# Side-chain preferences at the surface of a YaaR family protein

A lone tyrosine stood out among the arginines, lysines and aliphatic residues of the target site, a largely helical surface on a YaaR family protein from Bacillota. A 69-residue minibinder was edited against it, and each mutant was compared with the template, the best design up to that point. All structures and outcomes here were predicted by a model, and none was measured.

Target sequence: MKIREVGSGHSGAIPAKGPDEKGDKPRVDTGAFRDNLVKANYERHEERIAALMQEIEKQGERLTQSLNLKDLQAFKRSVRDFMDEAVEGMLKYSKDSVLDRRGRHRIYVIVKKINRNLEELTEKMRSDQRDRLDILKKVDSIKGLLVDLYT

Starting binder: DEDDEEVIFNFYLYKDGSMRPRRGPADDEEEEPEEDDENVVLAYREEATSDDGYMKALEAFLKLAAELD

Predicted structure:
């Protein structure tokens, strides 16, 4: 069977033989199916990003209140998890202008700043002069950089 | 140890400016470009534990990618 409308996905939302995407392209009728898969994957990515940002907010607040190293590590993990998902999404669903030479440089600069701020946060947490306001400022700076990176 | 399992980070930059991060073993056959793939201009591979390794590997890759034309 060389033709089939039922790919690996449940193409139930796709009506029988989508008539439009076949008109000018010399390929099998997979265009609408692929577009639906990309859109569904992007929506799952957006849901994961929102959840990861909420986790960062929670862990940042917890660290700022507790000022302990265990909560520092949890906060750093939440940032890493966000970055793993965010970078994957930017590279999969990117706008071309964002990922040209200037876009690559922008992302590098932001990631470098995030890493520097995480190192400084760690140093402040190991300092004898552990100051809640300084920790709060660093946590807020990191969150701002994550928003700048993703948006 | 299970908690210190090494993770392989693979990052690729293509001629069109797109980047394809690939996390996981190299035997994932769909996302692994060949060494002589003309469209790949940078390939970066790093083994690291999970704590700070990912963020450092990502920064190193992006530094190299930012230096390319």
């Amino acid at each position: 069977m060389k033709i089939r409308e039922v790919g690996s996905g449940h193409s139930g939302a796709i009506p029988a033989k989508g008539p439009d995407e076949k008109g000018d392209k010399p390929r099998v009728d997979t265009g609408a199916f692929r577009d639906n898969l990309v859109k569904a994957n992007y929506e799952r990515h957006e849901e994961r990003i929102a959840a990861l940002m909420q986790e960062i907010e929670k862990q940042g607040e917890r660290l700022t209140q507790s000022l302990n190293l265990k909560d520092l590590q949890a906060f750093k993990r939440s940032v890493r998890d966000f970055m793993d998902e965010a970078v994957e999404g930017m590279l999969k669903y990117s706008k071309d202008s964002v990922l040209d030479r200037r876009g690559r440089h922008r992302i590098y600069v932001i990631v470098k700043k995030i890493n520097r701020n995480l190192e400084e946060l760690t140093e402040k947490m190991r300092s004898d002069q552990r100051d809640r306001l300084d920790i709060l400022k660093k946590v807020d700076s990191i969150k701002g950089l994550l928003v700048d990176l993703y948006t | 140890d299970e908690d210190d399992e090494e993770v392989i980070f693979n990052f690729y930059l293509y001629k069109d400016g797109s980047m394809r991060p690939r996390r996981g073993p190299a035997d994932d056959e769909e996302e692994e470009p060949e060494e002589d793939d003309e469209n790949v201009v940078l390939a970066y591979r790093e083994e690291a534990t999970s704590d700070d390794g990912y963020m450092k590997a990502l920064e190193a890759f992006l530094k190299l990618a930012a230096e390319l034309d």

Edited residues always belong to the binder, and the partners they touch to the target.

## 1. Positions 23, 50, 65 and 68

The first mutant had tyrosine in place of Arg23, aspartate in place of Ser50, methionine in place of Ala65 and valine in place of Leu68. Arg23 had grazed target Asp84, Ser50 had no regular partner, and the other two had made backbone hydrogen bonds with Arg104. The modelled interaction was essentially unchanged. Both bonds persisted, and Met65 rested against Leu91 and Arg104 without evident net benefit.

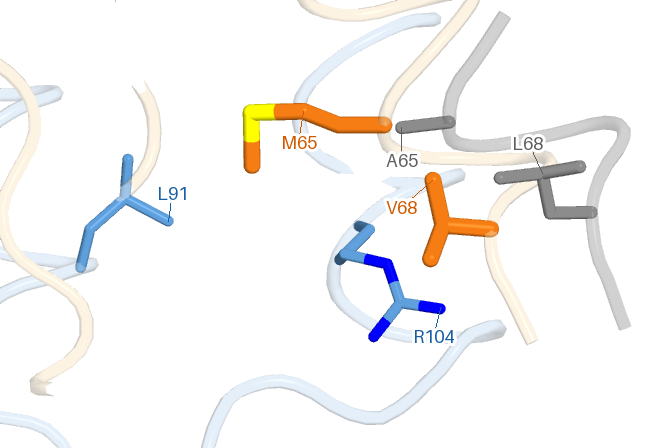
Methionine in place of Ala65 and valine in place of Leu68 near Leu91 and Arg104, with old side chains gray, new ones orange and target residues blue. These views use one predicted model apiece and draw its polar contacts as dashes; some don't hold up in repeat predictions, and the text doesn't count them.

## 2. Positions 13, 19, 58 and 59

Glycine went in place of Leu13, asparagine in place of Met19, and tryptophan in place of both Leu58 and Glu59. The strand residues Leu13 and Met19 had touched Arg104 and Leu91, respectively. In the binder's helix, Leu58 had contacted Met83, Val87 and Val111, while Glu59 lay against Tyr108 and Lys112 and hydrogen-bonded to Asn115. The modelled interaction became far weaker, with no reliable pose. Two bulky rings may have crowded the helix interface just as the strands lost nonpolar surface.

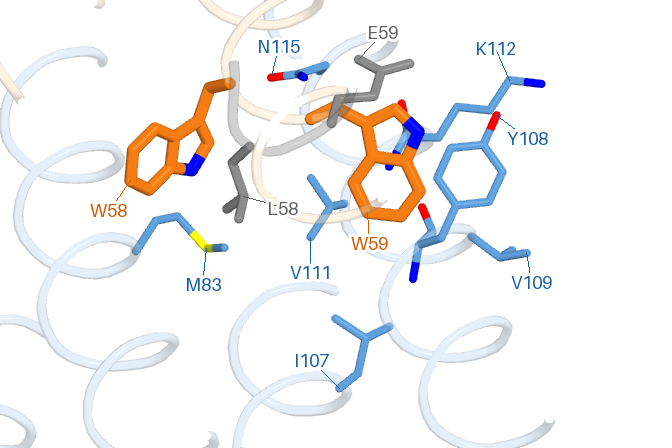
Tryptophan in place of Leu58 and Glu59, overlaid on the template's pose near Met83, Tyr108 and Val111.

## 3. Positions 21 and 68

This mutant carried isoleucine in place of Pro21, a strand residue without a lasting contact, and valine in place of Leu68, whose backbone bonded to Arg104. The modelled interaction grew stronger, making this the template. In a shifted pose, Ile21 met Glu88 and Val68 kept the backbone bond. Isoleucine suits a strand better than proline does, which may have helped, although neither edit was tested alone.

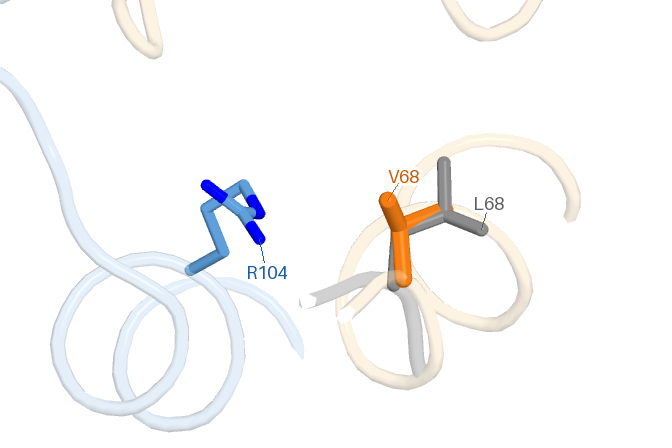
Valine in place of Leu68 near Arg104, with the old binder overlaid on the new pose.

## 4. Positions 18 and 51

Arginine was put in place of Ser18, which skimmed Leu91, and proline in place of Asp51, which formed salt bridges with Arg77 and Arg80. The result was a stronger modelled interaction and a new template. Arg18 remained peripheral, while Pro51 lay against Lys76, Arg77 and Arg80. As the pose moved, binder Asp3 paired with Arg77, Asp52 settled against Lys76, and Ile21 eased off Glu88. Proline is well suited to the start of a helix and probably fitted the nonpolar stems of these basic residues.

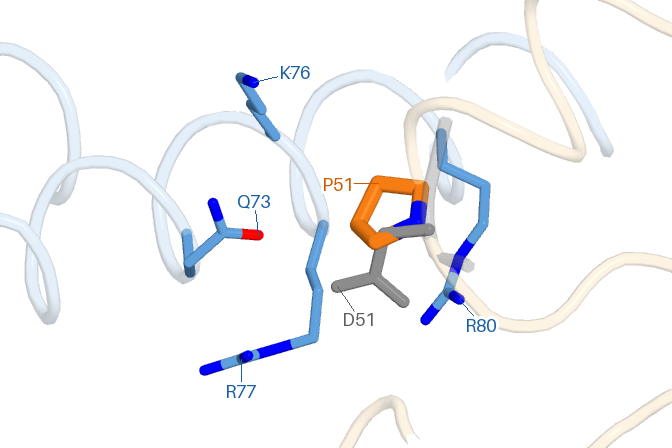
Proline in place of Asp51 beside Lys76, Arg77 and Arg80.

## 5. Positions 1, 55, 59 and 69

The edits were phenylalanine in place of Asp1, asparagine in place of Met55, aspartate in place of Glu59 and leucine in place of Asp69. Asp1 had been free, Met55 had contacted Met83 and Asn115, Glu59 had bonded to Asn115, and Asp69 had paired with Arg101. The modelled interaction weakened sharply, and no dependable pose emerged. Shorter side chains at 55 and 59 plausibly fell short of their partners, and leucine could not form a salt bridge.

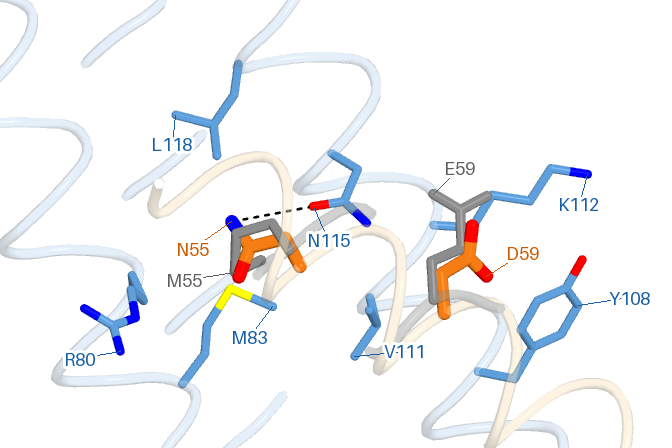
Asparagine in place of Met55 and aspartate in place of Glu59 near Met83, Tyr108 and Asn115.

## 6. Positions 28 and 63

Asparagine stood in place of Asp28, a loop residue with no steady partner, and alanine in place of Lys63, which leaned on Tyr108. The modelled interaction held about level, and the template stayed. Ala63 still touched the ring, joined by binder Ala66, although the Asp3 and Tyr54 contacts loosened. The long lysine chain appeared dispensable.

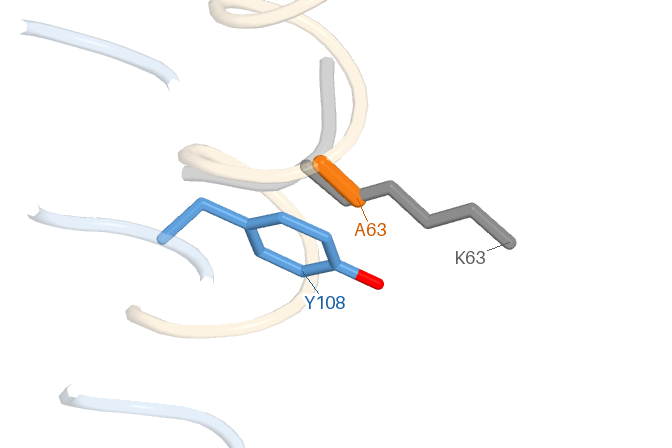
Alanine in place of Lys63 next to Tyr108.

## 7. Positions 24 and 69

Glutamine was introduced in place of both Gly24, which had no consistent contact, and Asp69, the partner of Arg101. This mutant's modelled interaction was weaker. Gln69 only brushed Arg101, and the pose shifted, bringing binder Phe11 onto Leu91 but parting Asp3 from Arg77 and Leu13 from Arg104. The uncompensated loss of salt bridges may explain the decline.

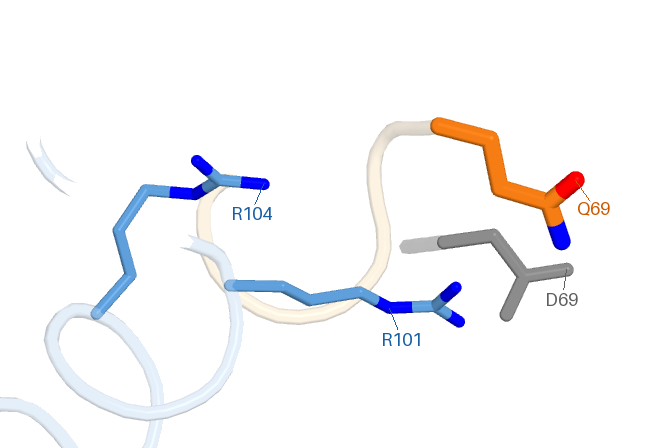
Glutamine in place of Asp69 near Arg101 and Arg104.

## 8. Positions 52 and 59

Here glutamine in place of Asp52, which paired with Lys76, accompanied isoleucine in place of Glu59, which met Tyr108, Lys112 and Asn115. A much weaker modelled interaction followed, without a credible pose. Removing two acids that faced lysines probably cost charge complementarity, and isoleucine's side chain could not hydrogen-bond to Asn115.

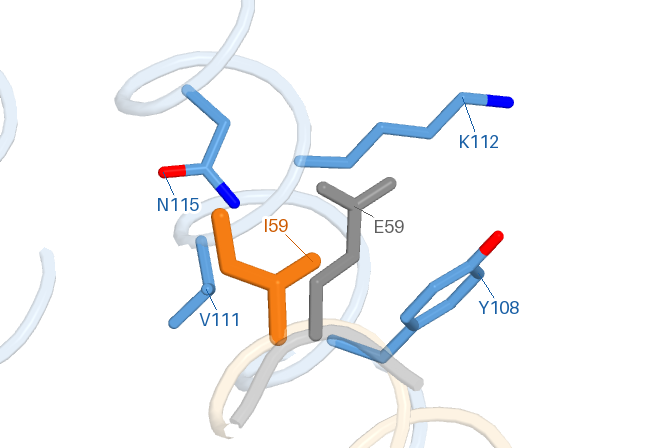
Isoleucine in place of Glu59, overlaid on the template's pose near Tyr108, Lys112 and Asn115.

## 9. Positions 2, 51, 63 and 68

This mutant combined aspartate in place of Glu2, valine in place of Pro51, alanine in place of Lys63 and glutamine in place of Val68. Glu2 had grazed Arg77, Pro51 had met Lys76, Arg77 and Arg80, Lys63 had touched Tyr108, and Val68 had bonded to Arg104. The modelled interaction got weaker. Only Asp2 lost its predecessor's contact, but binder Asp3 and Asp52 also stopped packing against Arg77 and Lys76. Valine may have organized the helix start less well than proline.

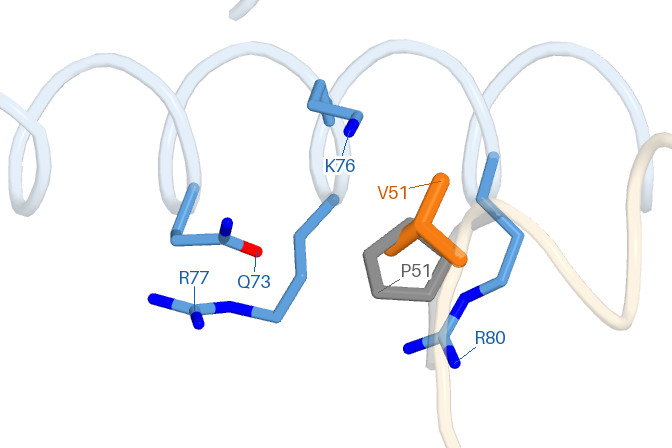
Valine in place of Pro51 beside Lys76, Arg77 and Arg80.

## 10. Positions 55 and 58

Isoleucine went in place of Met55 and glutamine in place of Leu58, two helix residues that shared Met83, with Leu58 also reaching Val111. The modelled interaction was far weaker. In an altered pose, Ile55 touched Arg80 and Asn115 but lost Met83 and the backbone bond to Asn115, while Gln58 scarcely met its neighbours. This hydrophobic patch seemed poorly served by a branched residue at 55 together with a polar one at 58.

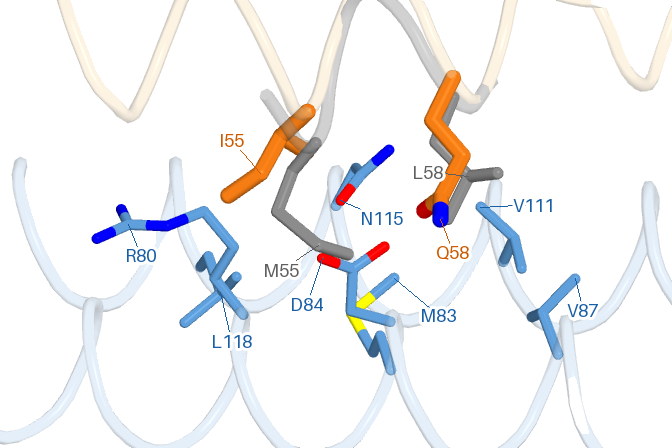
Isoleucine in place of Met55 and glutamine in place of Leu58 near Met83, Val87 and Val111.

## 11. Positions 23, 52, 59 and 66

Leucine was set in place of Arg23, tyrosine in place of Asp52, and arginine in place of both Glu59 and Ala66. Arg23 and Asp52 had formed salt bridges with Asp84 and Lys76, respectively, Glu59 had bonded to Asn115, and Ala66 had touched His105. No trustworthy pose was found, and the modelled interaction weakened greatly. Two ion pairs were removed, and the new arginines were probably repelled by the basic surface.

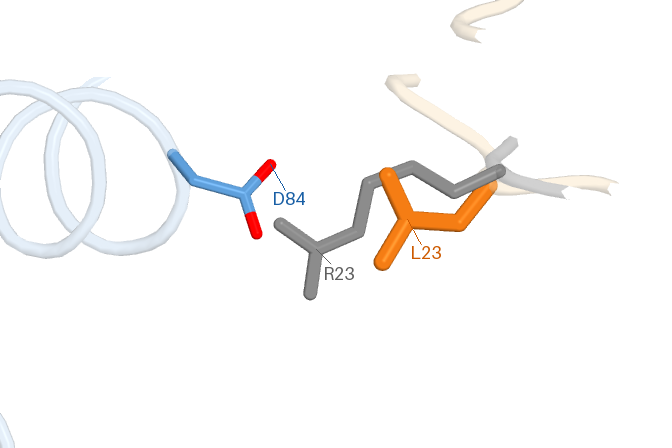
Leucine in place of Arg23, overlaid on the template's pose near Asp84.

## 12. Positions 21 and 68

The mutant had histidine in place of Ile21, by then only lightly touching Asp84 and Glu88, and tyrosine in place of Val68, whose backbone bonded to Arg104. Its modelled interaction came out weaker. His21 contacted both acids and hydrogen-bonded to Asp84, and Tyr68 kept the backbone bond. However, binder Arg23 came close to the like-charged Arg80 and Asp3 lost its salt bridge with Arg77, which may have outweighed the gains.

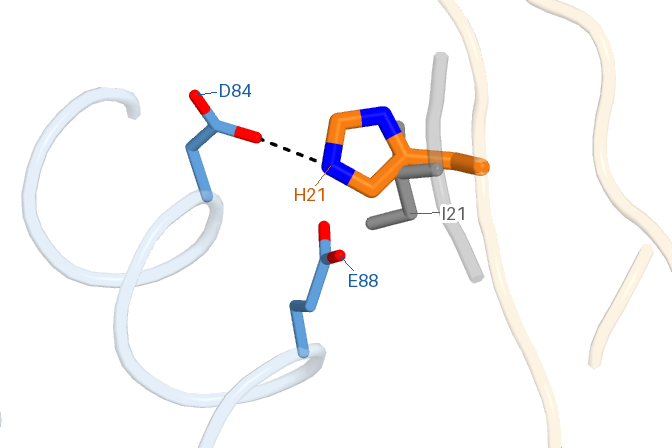
Histidine in place of Ile21 beside Asp84 and Glu88.

## 13. Positions 17 and 56

Valine in place of Gly17, which skirted Leu99, came with phenylalanine in place of Lys56, which paired with Glu119. The modelled interaction became much weaker. Val17 rested on Leu99, but Phe56 merely grazed Asn115. The lost salt bridge was a likely cause, though valine might also have strained a backbone that needed glycine.

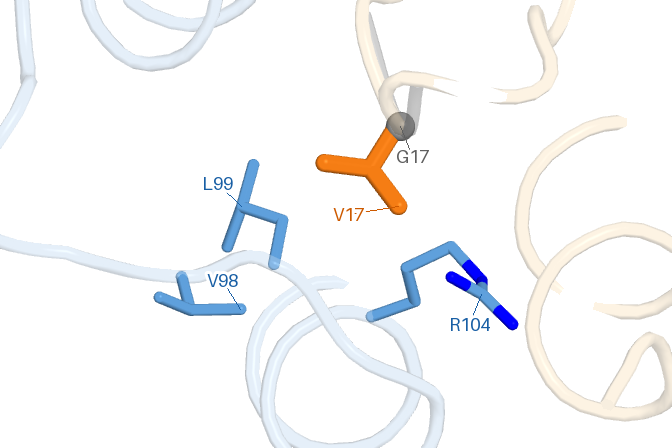
Valine in place of Gly17 near Val98, Leu99 and Arg104.

## 14. Positions 55 and 59

Valine was used in place of Met55 and proline in place of Glu59, both of which had contacted Asn115. The modelled interaction was left far weaker and the pose uncertain. Valine lacks methionine's reach, and a mid-helix proline probably distorted the main binding element.

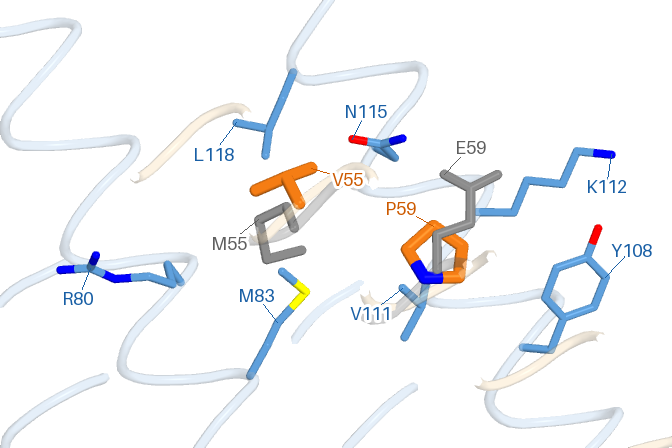
Valine in place of Met55 and proline in place of Glu59 near Met83, Tyr108 and Asn115.

## 15. Positions 23 and 69

Histidine appeared in place of Arg23 and tyrosine in place of Asp69, the respective salt-bridge partners of Asp84 and Arg101. A large weakening of the modelled interaction resulted. The pose moved, His23 found no lasting partner, and binder Asp3 left Arg77. Tyr69 touched Arg104 and made a backbone bond with Arg101, apparently too little to offset the lost ion pairs.

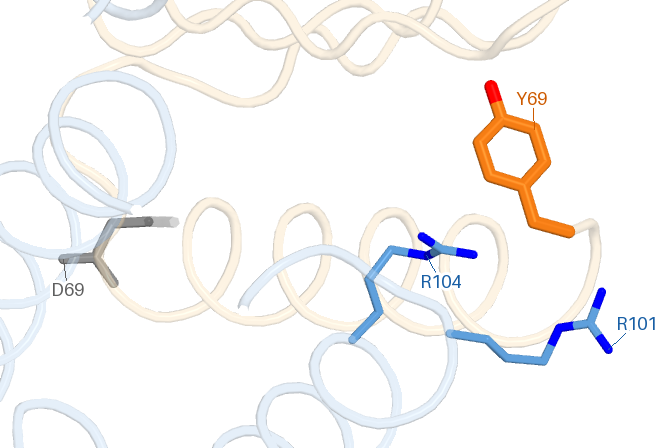
Tyrosine in place of Asp69 near Arg101 and Arg104, with the old binder overlaid on the new pose.

## 16. Positions 49, 50, 63 and 69

This mutant bore lysine in place of Thr49, glycine in place of Ser50, alanine in place of Lys63 and glutamine in place of Asp69. Thr49 had been free, Ser50 had grazed Arg80, Lys63 had touched Tyr108, and Asp69 had paired with Arg101. The modelled interaction got stronger, and the mutant became the template. Lys49 and Gly50 added no contacts, while binder Ala63 and Ala66 both met Tyr108. Gln69 only skimmed Arg101, but binder Glu67 took over the salt bridge, which may explain the contrast with mutant 7.

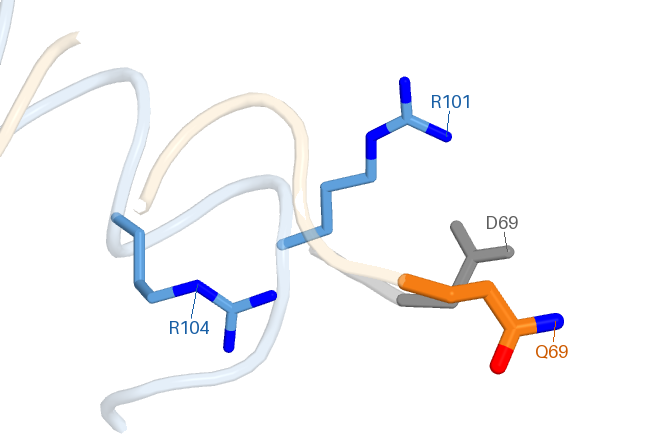
Glutamine in place of Asp69 beside Arg101 and Arg104.

## 17. Positions 22, 52, 54 and 62

The edits were methionine in place of Arg22, glutamine in place of Asp52, leucine in place of Tyr54 and arginine in place of Leu62. Arg22 had no regular partner, Asp52 had paired with Lys76, Tyr54 had lain against Arg80 and bonded to Asp84, and Leu62 had contacted Ile107, Tyr108 and Val111. The modelled interaction turned far weaker, with no convincing pose. A charge in the hydrophobic patch probably compounded the loss of two polar links.

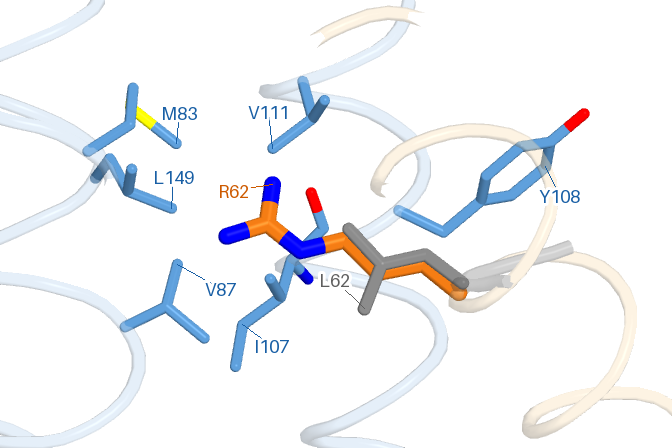
Arginine in place of Leu62, overlaid on the template's pose near Ile107, Tyr108 and Val111.

## What the target wanted from a binder

Mutant 16, which inherited the edits of mutants 3 and 4, was the best design. Its modelled interaction was far stronger than the starting binder's, and its interface was confidently predicted.

Final binder: DEDDEEVIFNFYLYKDGRMRIRRGPADDEEEEPEEDDENVVLAYREEAKGPDGYMKALEAFLALAAEVQ

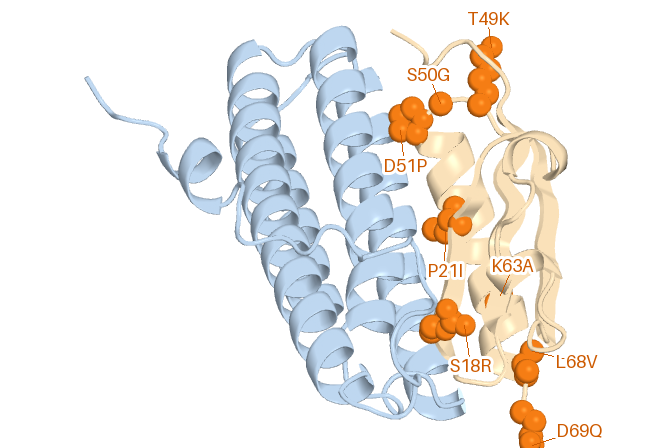
The final complex, with the target pale blue, the binder pale orange and side chains that differ from the start as orange spheres.

Because edits always came in groups, single-position preferences remained inferences. The predictions favored a helix presenting nonpolar Met55, Leu58 and Leu62 to the target patch around Met83, Ile107 and Val111. Binder Glu59 lay against target Tyr108 and bonded to Asn115, and every mutant that replaced it was predicted to be far weaker. Alanines at 63 and 66 sufficed beside Tyr108, and binder Tyr54 supplied a ring for Arg80 and a hydrogen bond for Asp84.

Around this core, the predictions favored matched charges, with binder Asp3, Asp52 and Glu67 facing target Arg77, Lys76 and Arg101, and binder Arg23 and Lys56 facing target Asp84 and Glu119. They also favored proline at 51 and isoleucine at 21, while position 68 held Arg104 through its backbone with every side chain tried. They disfavored polar or oversized residues in the hydrophobic patch, shorter or branched residues at 55, proline in mid-helix, and giving up a salt bridge with nothing to take its place.